Substitutions in an antibody Fv against an archaeal RNA polymerase subunit domain protein

The starting design was an antibody Fv modelled against the DNA-directed RNA polymerase M/15kDa subunit domain-containing protein of Candidatus Bathyarchaeota archaeon, or possibly one domain of it.

Target: MPIYYCPECGGELKYESSTKLYVCKACGRVYGFEELKTTREKFLKSIMESDEEKKKKQRKEMVKWWLSKKSGEESS

Starting design: VH: QVQLQQSGPELVKPGASVKISCKASGYTFTDYSMNWVKQRPGQGLEWIGRISPGRGITNYSEKFKGKATLTADKSSSTAYMHLSSLTSVDSAVYFCARNSSSRISLTAMGYWGQGTSVTVSS VL: DILLTQSPAILSVSPGERVSLSCRASQSVEQLLHWYQQRTNGSPRPLIKYASVLVSGIPSRFSGSGSGTDFTLNINSVESEDIADYFCQQVFYGPYTFGAGTKLELK

Predicted structure:
Amino acid sequence: MPIYYCPECGGELKYESSTKLYVCKACGRVYGFEELKTTREKFLKSIMESDEEKKKKQRKEMVKWWLSKKSGEESS
Amino acid sequence: QVQLQQSGPELVKPGASVKISCKASGYTFTDYSMNWVKQRPGQGLEWIGRISPGRGITNYSEKFKGKATLTADKSSSTAYMHLSSLTSVDSAVYFCARNSSSRISLTAMGYWGQGTSVTVSS
Amino acid sequence: DILLTQSPAILSVSPGERVSLSCRASQSVEQLLHWYQQRTNGSPRPLIKYASVLVSGIPSRFSGSGSGTDFTLNINSVESEDIADYFCQQVFYGPYTFGAGTKLELK
Repeated sequence: MPIYYCPECGGELKYESSTKLYVCKACGRVYGFEELKTTREKFLKSIMESDEEKKKKQRKEMVKWWLSKKSGEESS
Repeated sequence: QVQLQQSGPELVKPGASVKISCKASGYTFTDYSMNWVKQRPGQGLEWIGRISPGRGITNYSEKFKGKATLTADKSSSTAYMHLSSLTSVDSAVYFCARNSSSRISLTAMGYWGQGTSVTVSS
Repeated sequence: DILLTQSPAILSVSPGERVSLSCRASQSVEQLLHWYQQRTNGSPRPLIKYASVLVSGIPSRFSGSGSGTDFTLNINSVESEDIADYFCQQVFYGPYTFGAGTKLELK
């Protein structure tokens, strides 16, 4: 039986067969299986979006620098 | 500068116990989880468990329940691992390792101690 | 427990070569897989987190890819300082588990 850890606090989740829910032994937070899956997907998406935001920021600054140098060469 | 300084090598007889320390500096000790990892030649790395001093949470790999006990002293920023009833299979290098972020689960182990060698000799 | 199988066990290369190290999980761990480097007599250090995110301070010659069960660590031009053992780790299920490692050595 795989062990799930609480996405929020890290405590061990206990499956309660009567309710079909996962309950954190440490913080008491309750998850359905679909909710656990969705919470992990949101976490991963947040990490991937942060990387893309960093890359966009770097690209934006590089383009801004290039446009600054190009405008010094071009009249408009 | 996050640093984790572990206690020195241990040479012990079968049946004895050891307590390994991991002194943390360069960060707020209670904000991060501390993991413990065992390494034997040819056996790779085994996760023993973790302690989250700020939240009072411990997690153990089932293999190490009854073998390892994890504690922490907040006032000295020191994590401890007690290993009991030592046998030859417990001979290994043991690492403490802090999570990369204050998130307790799903994160990499970002900072590692230098390792503590435990040798159990008959 | 989730088994992580790393291959090859030992990889011999010349400086400048591109290498790929494999990690295969017995069940899907999605992207919750991390890679570590351990030099001789050293402690592990993280290289790649979440399958593909390069750790701050790690050279850009390192990259990671994959999701689910099949993962790859790439070094696009091996340097002598890259001689080490490489481990994958899953954090999707407890207990967390590591692969047995790949030893990267020079020819």

Numbering runs sequentially along each chain, and binder residues are marked heavy or light. All structures and outcomes here came from computation, and none was checked at the bench.

The Fv straddled the target's N-terminal loops and a helix. Heavy R50, R55, R103 and S105 hydrogen-bonded to the loop backbone at G10, E8, P7 and C6, respectively, while light G94 paired with I3, backbone to backbone. On the helix, heavy R103 and L106 and light L32 and Y50 covered a hydrophobic patch formed by F43, L44 and I47. Each variant was compared with the baseline, the best design up to that point.

1. Light Q to I at position 31 was predicted to be neutral. The glutamine in CDR-L1 had only grazed target L44, whereas isoleucine packed against L44 and M48. A greasy side chain suited those neighbours, but the added contact brought no evident benefit, and the baseline stood.

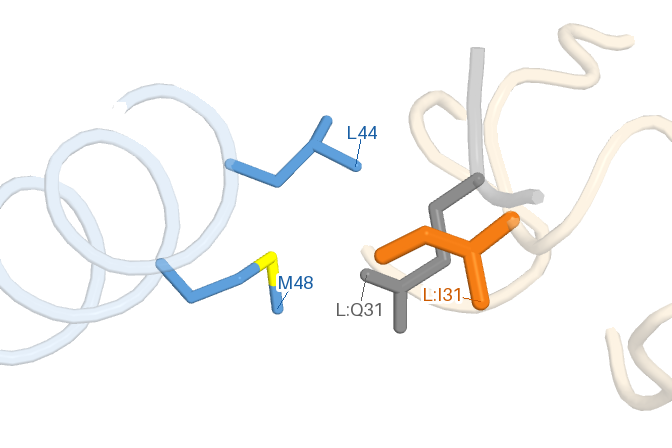
Light Q to I at position 31 beside target L44 and M48, with the old side chain gray, the new one orange and target residues blue. Here and below, any dashes link polar atoms that lie close in one sampled model; the discussion ignores those that don't recur across predictions.

2. Light Q to W at position 31 also ranked level with the baseline. The indole rested on target L44. With an amide, a branched chain and a large ring faring alike, this looked like a tolerant edge of the interface, and glutamine stayed.

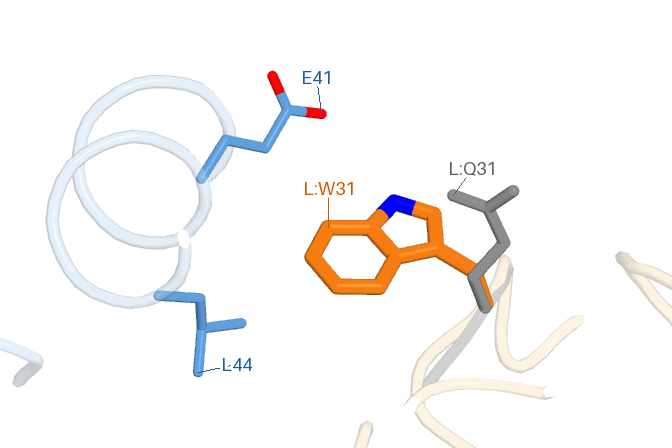
Light Q to W at position 31 near target E41 and L44, with the old binder laid onto the new pose.

3. Heavy L to V at position 106, with light Y to F at positions 50 and 93, was predicted to weaken binding. Heavy L106 had packed on target F43, light Y50 on F43, L44 and I47, and light Y93 on P2 and Y4. The variant could not be placed reliably, so its contacts were unknown. Shorter reach or the missing hydroxyls may have mattered, but their effects could not be separated.

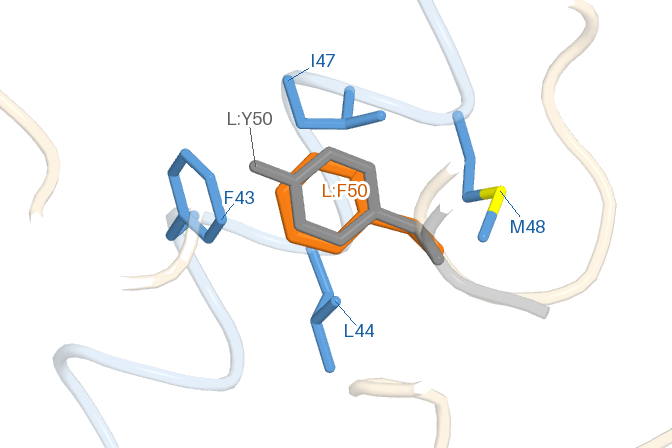
Light Y to F at position 50, with target F43, L44, I47 and M48.

4. Heavy R to G at position 50, light Y to T at position 50 and light G to T at position 94 together scored below the baseline. They removed the arginine that bonded to target G10 and the ring covering the helix, and added a side chain where the light backbone met target I3. Any of these could have hurt, and no dependable pose emerged to distinguish them.

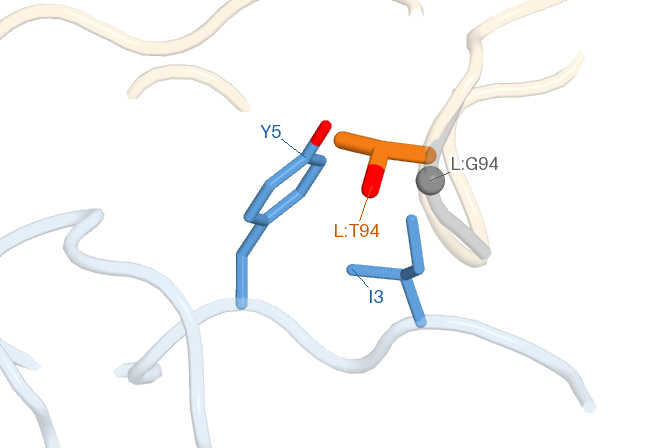
Light G to T at position 94 beside target I3 and Y5, with the variant laid onto the earlier design's pose.

5. Heavy N to Y at position 59 was predicted to be deleterious. The asparagine in CDR-H2 had packed against target Y5. The new binding mode was uncertain, though a plausible inference was that a large ring crowded a spot suited to a compact amide.

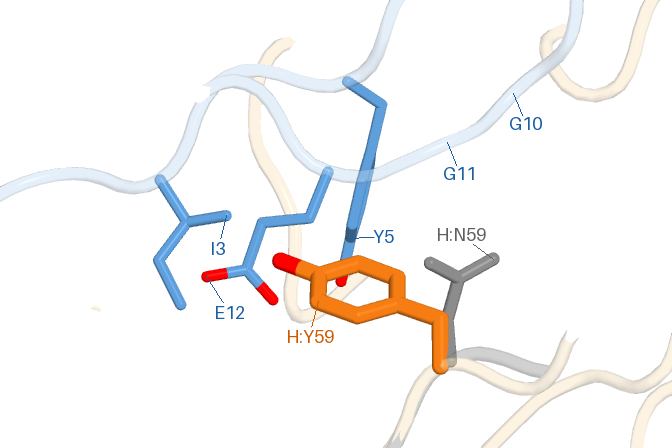
Heavy N to Y at position 59 among target I3, Y5, G10, G11 and E12, with the variant laid onto the earlier design's pose.

6. Light P to G at position 95 ranked worse. The proline had merely brushed target I3 and Y5, so its contacts explained little, and the variant's placement was unresolved. Proline restricts the backbone while glycine frees it, so the substitution may have loosened CDR-L3 next to the bond between light G94 and target I3.

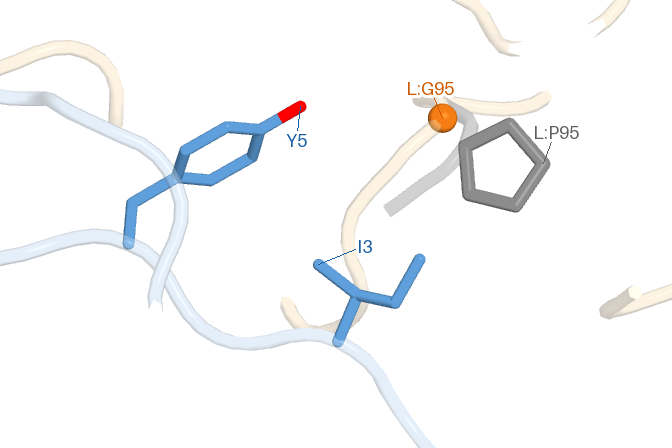
Light P to G at position 95, with target I3 and Y5.

7. With heavy R to V at position 55, the Fv was expected to be a weaker binder. The arginine in CDR-H2 had hydrogen-bonded to the backbone of target E8. Valine's side chain cannot donate such a bond, a likely cause, although there was no trustworthy pose to confirm it.

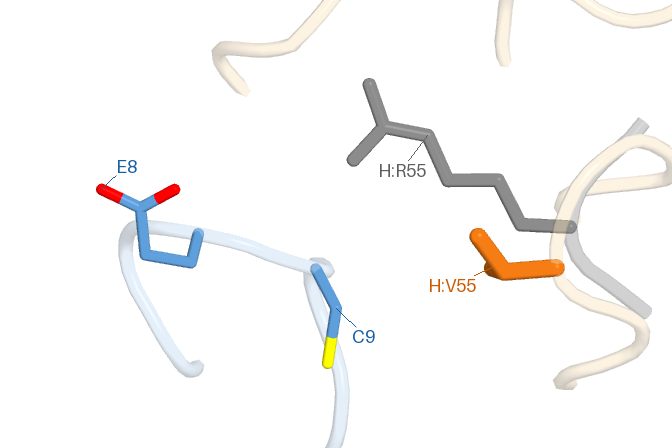
Heavy R to V at position 55, with target E8 and C9.

8. Heavy R to G at position 55, light F to W at position 92 and light Y to F at position 96 scored below the baseline. Light F92 had packed on target R40 and bonded to it through its own backbone, and light Y96 had lain against Y5. The new contacts could not be established. Since replacing heavy R55 alone had already ranked worse, the light substitutions could not be judged. The starting design remained the baseline.

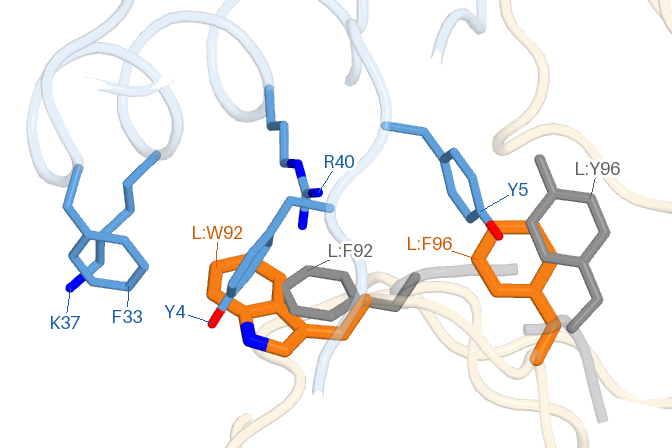
Light F to W at position 92 and Y to F at position 96, with target Y4, Y5, F33, K37 and R40.

9. Light S to D at position 56 was predicted to strengthen binding. The serine in CDR-L2 had made no lasting contact, while aspartate formed a salt bridge with target K54. Elsewhere, light Q31 gained packing on M48 and heavy R50 lost its bond to G10. Pairing opposite charges may have helped, though the interface had shifted in other ways too. This variant became the baseline.

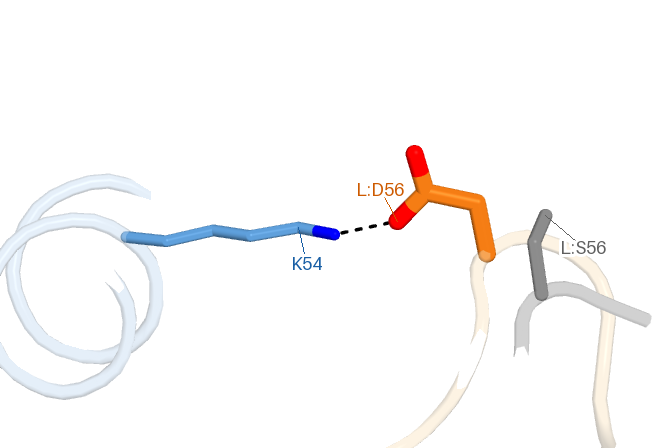
Light S to D at position 56, with target K54.

10. Three light substitutions, Y to H at position 50, Y to W at position 93 and P to L at position 95, ranked far worse. They put a smaller, more polar ring where tyrosine had covered target F43 and I47, enlarged the ring beside P2 and Y4, and removed the proline near I3 and Y5. With no credible pose, the drop could not be pinned on any one of them.

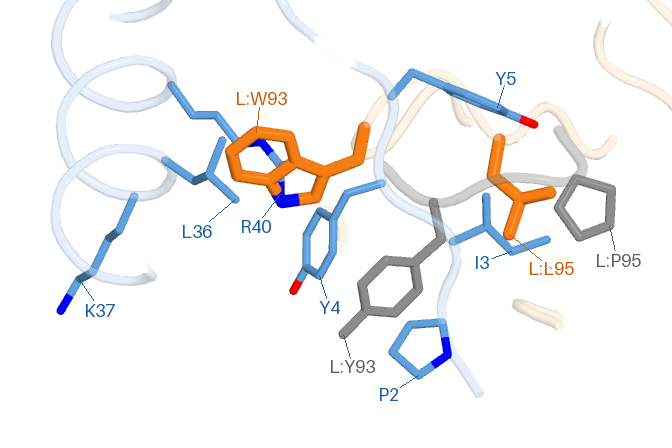
Light Y to W at position 93 and P to L at position 95 near target P2, I3, Y4, Y5, L36, K37 and R40, with the variant laid onto the earlier design's pose.

11. Heavy R to Y at position 103, heavy I to G at position 104 and light G to T at position 94 were predicted to be strongly deleterious together. Heavy R103 had packed on target F43, heavy I104 on C9 and G10, and light G94 had paired with I3. The variant's position was again uncertain. Lost packing on the loop or crowding near I3 were possible causes, but neither was isolated.

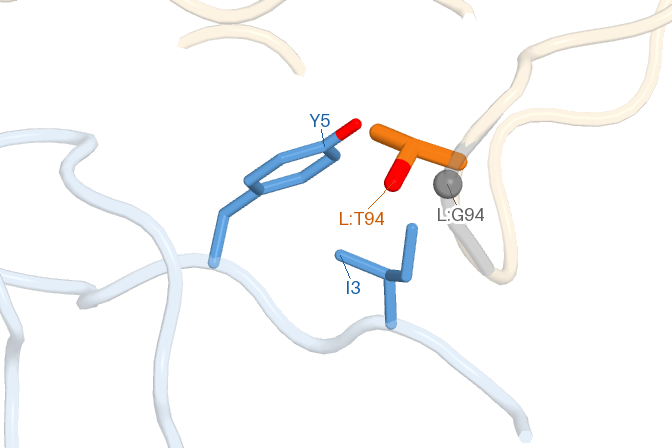
Light G to T at position 94 next to target I3 and Y5, with the variant laid onto the earlier design's pose.

12. Heavy S to N at position 105 scored far above the baseline. By then, this CDR-H3 serine had lost its original bond to target C6 and only skimmed Y5. Asparagine bonded to the C6 backbone, and heavy R50 regained its bond to G10, although heavy I57 lost its packing on C9. The longer amide probably reached the loop backbone more readily than a hydroxyl could. The substitution was carried forward.

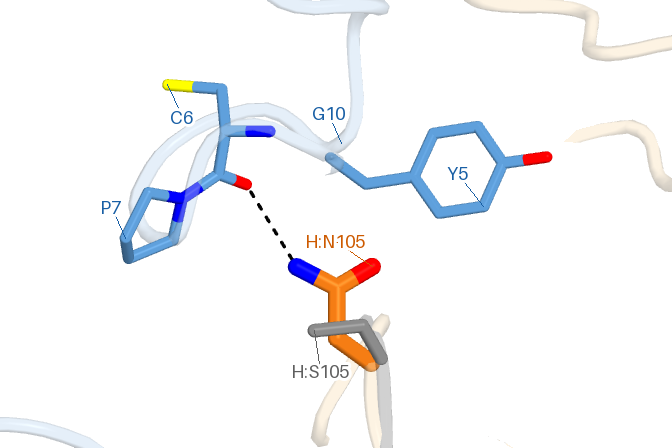
Heavy S to N at position 105, with target Y5, C6, P7 and G10.

13. Heavy R to Y at position 103, light L to Y at position 32 and light Y to L at position 93 were together predicted to be beneficial. Heavy Y103 packed on target F43, as arginine had. Light L32 had rested on R40 and L44, whereas tyrosine bonded to the R40 backbone and packed on F43 and L44. Light L93 kept the packing on P2 and Y4 but gave up a hydrogen bond to Y4.

Nearby, heavy R50 gained packing on Y5, heavy N105 a bond to its backbone, and light V53 packing on M48. Light Q31 lost its packing on M48, and light F92 its packing on R40. Aromatic rings around F43 may have helped, but no substitution could be credited alone. All three entered the baseline.

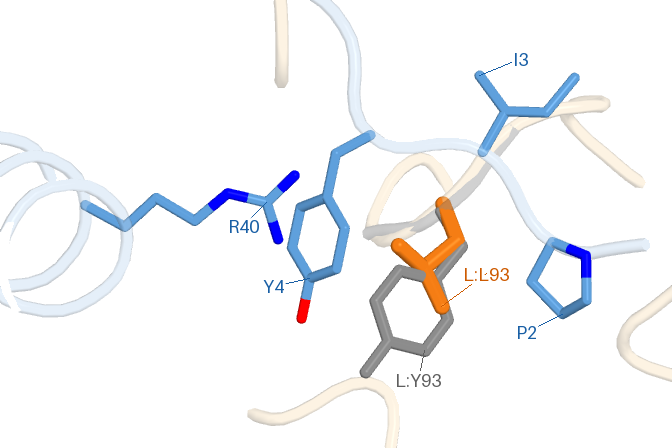
Light Y to L at position 93, with target P2, I3, Y4 and R40.

14. Heavy I to M at position 104 was predicted to weaken binding. Isoleucine had packed on target C9 and G10, while methionine lay against F43. The backbone of light L54 gained a bond to target K54, and light F92 packed on R40 again, but these apparently did not make up for leaving the loop. Isoleucine stayed.

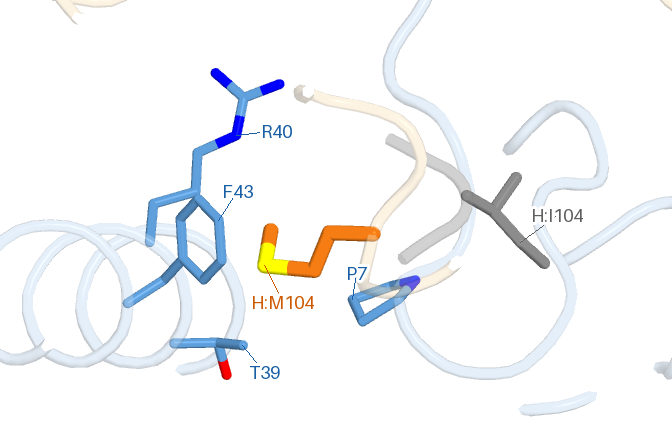
Heavy I to M at position 104 near target P7, T39, R40 and F43, with the old binder laid onto the new pose.

15. Light D to R at position 56 ranked about the same as the baseline. The salt bridge to target K54 disappeared, and arginine found no stable partner. The contacts did not explain this tolerance, which suggested that the bridge was dispensable in this background. Aspartate was retained.

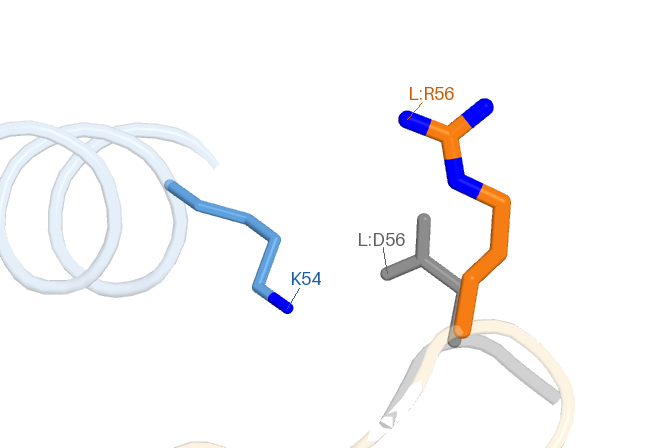
Light D to R at position 56, with target K54.

The best design was variant 13, which had a confidently modelled interface and was expected to be a far stronger binder than the start. It carried heavy Y103 and N105 and light Y32, D56 and L93.

Final design: VH: QVQLQQSGPELVKPGASVKISCKASGYTFTDYSMNWVKQRPGQGLEWIGRISPGRGITNYSEKFKGKATLTADKSSSTAYMHLSSLTSVDSAVYFCARNSSSYINLTAMGYWGQGTSVTVSS VL: DILLTQSPAILSVSPGERVSLSCRASQSVEQYLHWYQQRTNGSPRPLIKYASVLVDGIPSRFSGSGSGTDFTLNINSVESEDIADYFCQQVFLGPYTFGAGTKLELK

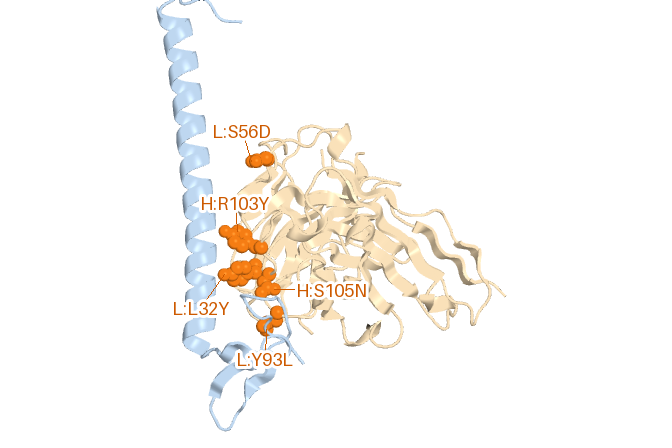
The whole final complex, with the target pale blue, the binder pale orange and side chains that differ from the start as orange spheres.

The predictions favored a binder that gripped both the loops and the helix. The loop backbone called for hydrogen-bonding side chains: heavy N105 at target Y5 and C6, heavy R55 at E8, and heavy R50 and N59 at G10. Heavy I104 supplied branched hydrophobic packing on C9 and G10. Light G94 paired with I3, flanked by light L93 on P2 and Y4 and light Y96 on Y5.

On the helix, the favored design covered F43, L44 and I47 with aromatic and aliphatic side chains from heavy Y103 and L106 and light Y32 and Y50, while light Y32 and F92 bonded to R40. Light positions 31 and 56 looked more forgiving, although aspartate at 56 had improved on serine.

The predictions argued against valine at heavy 55, tyrosine at heavy 59, methionine at heavy 104 and glycine at light 95. Replacing light Y50 or G94 also warranted caution, though those substitutions ranked worse only in combinations and were never tried alone.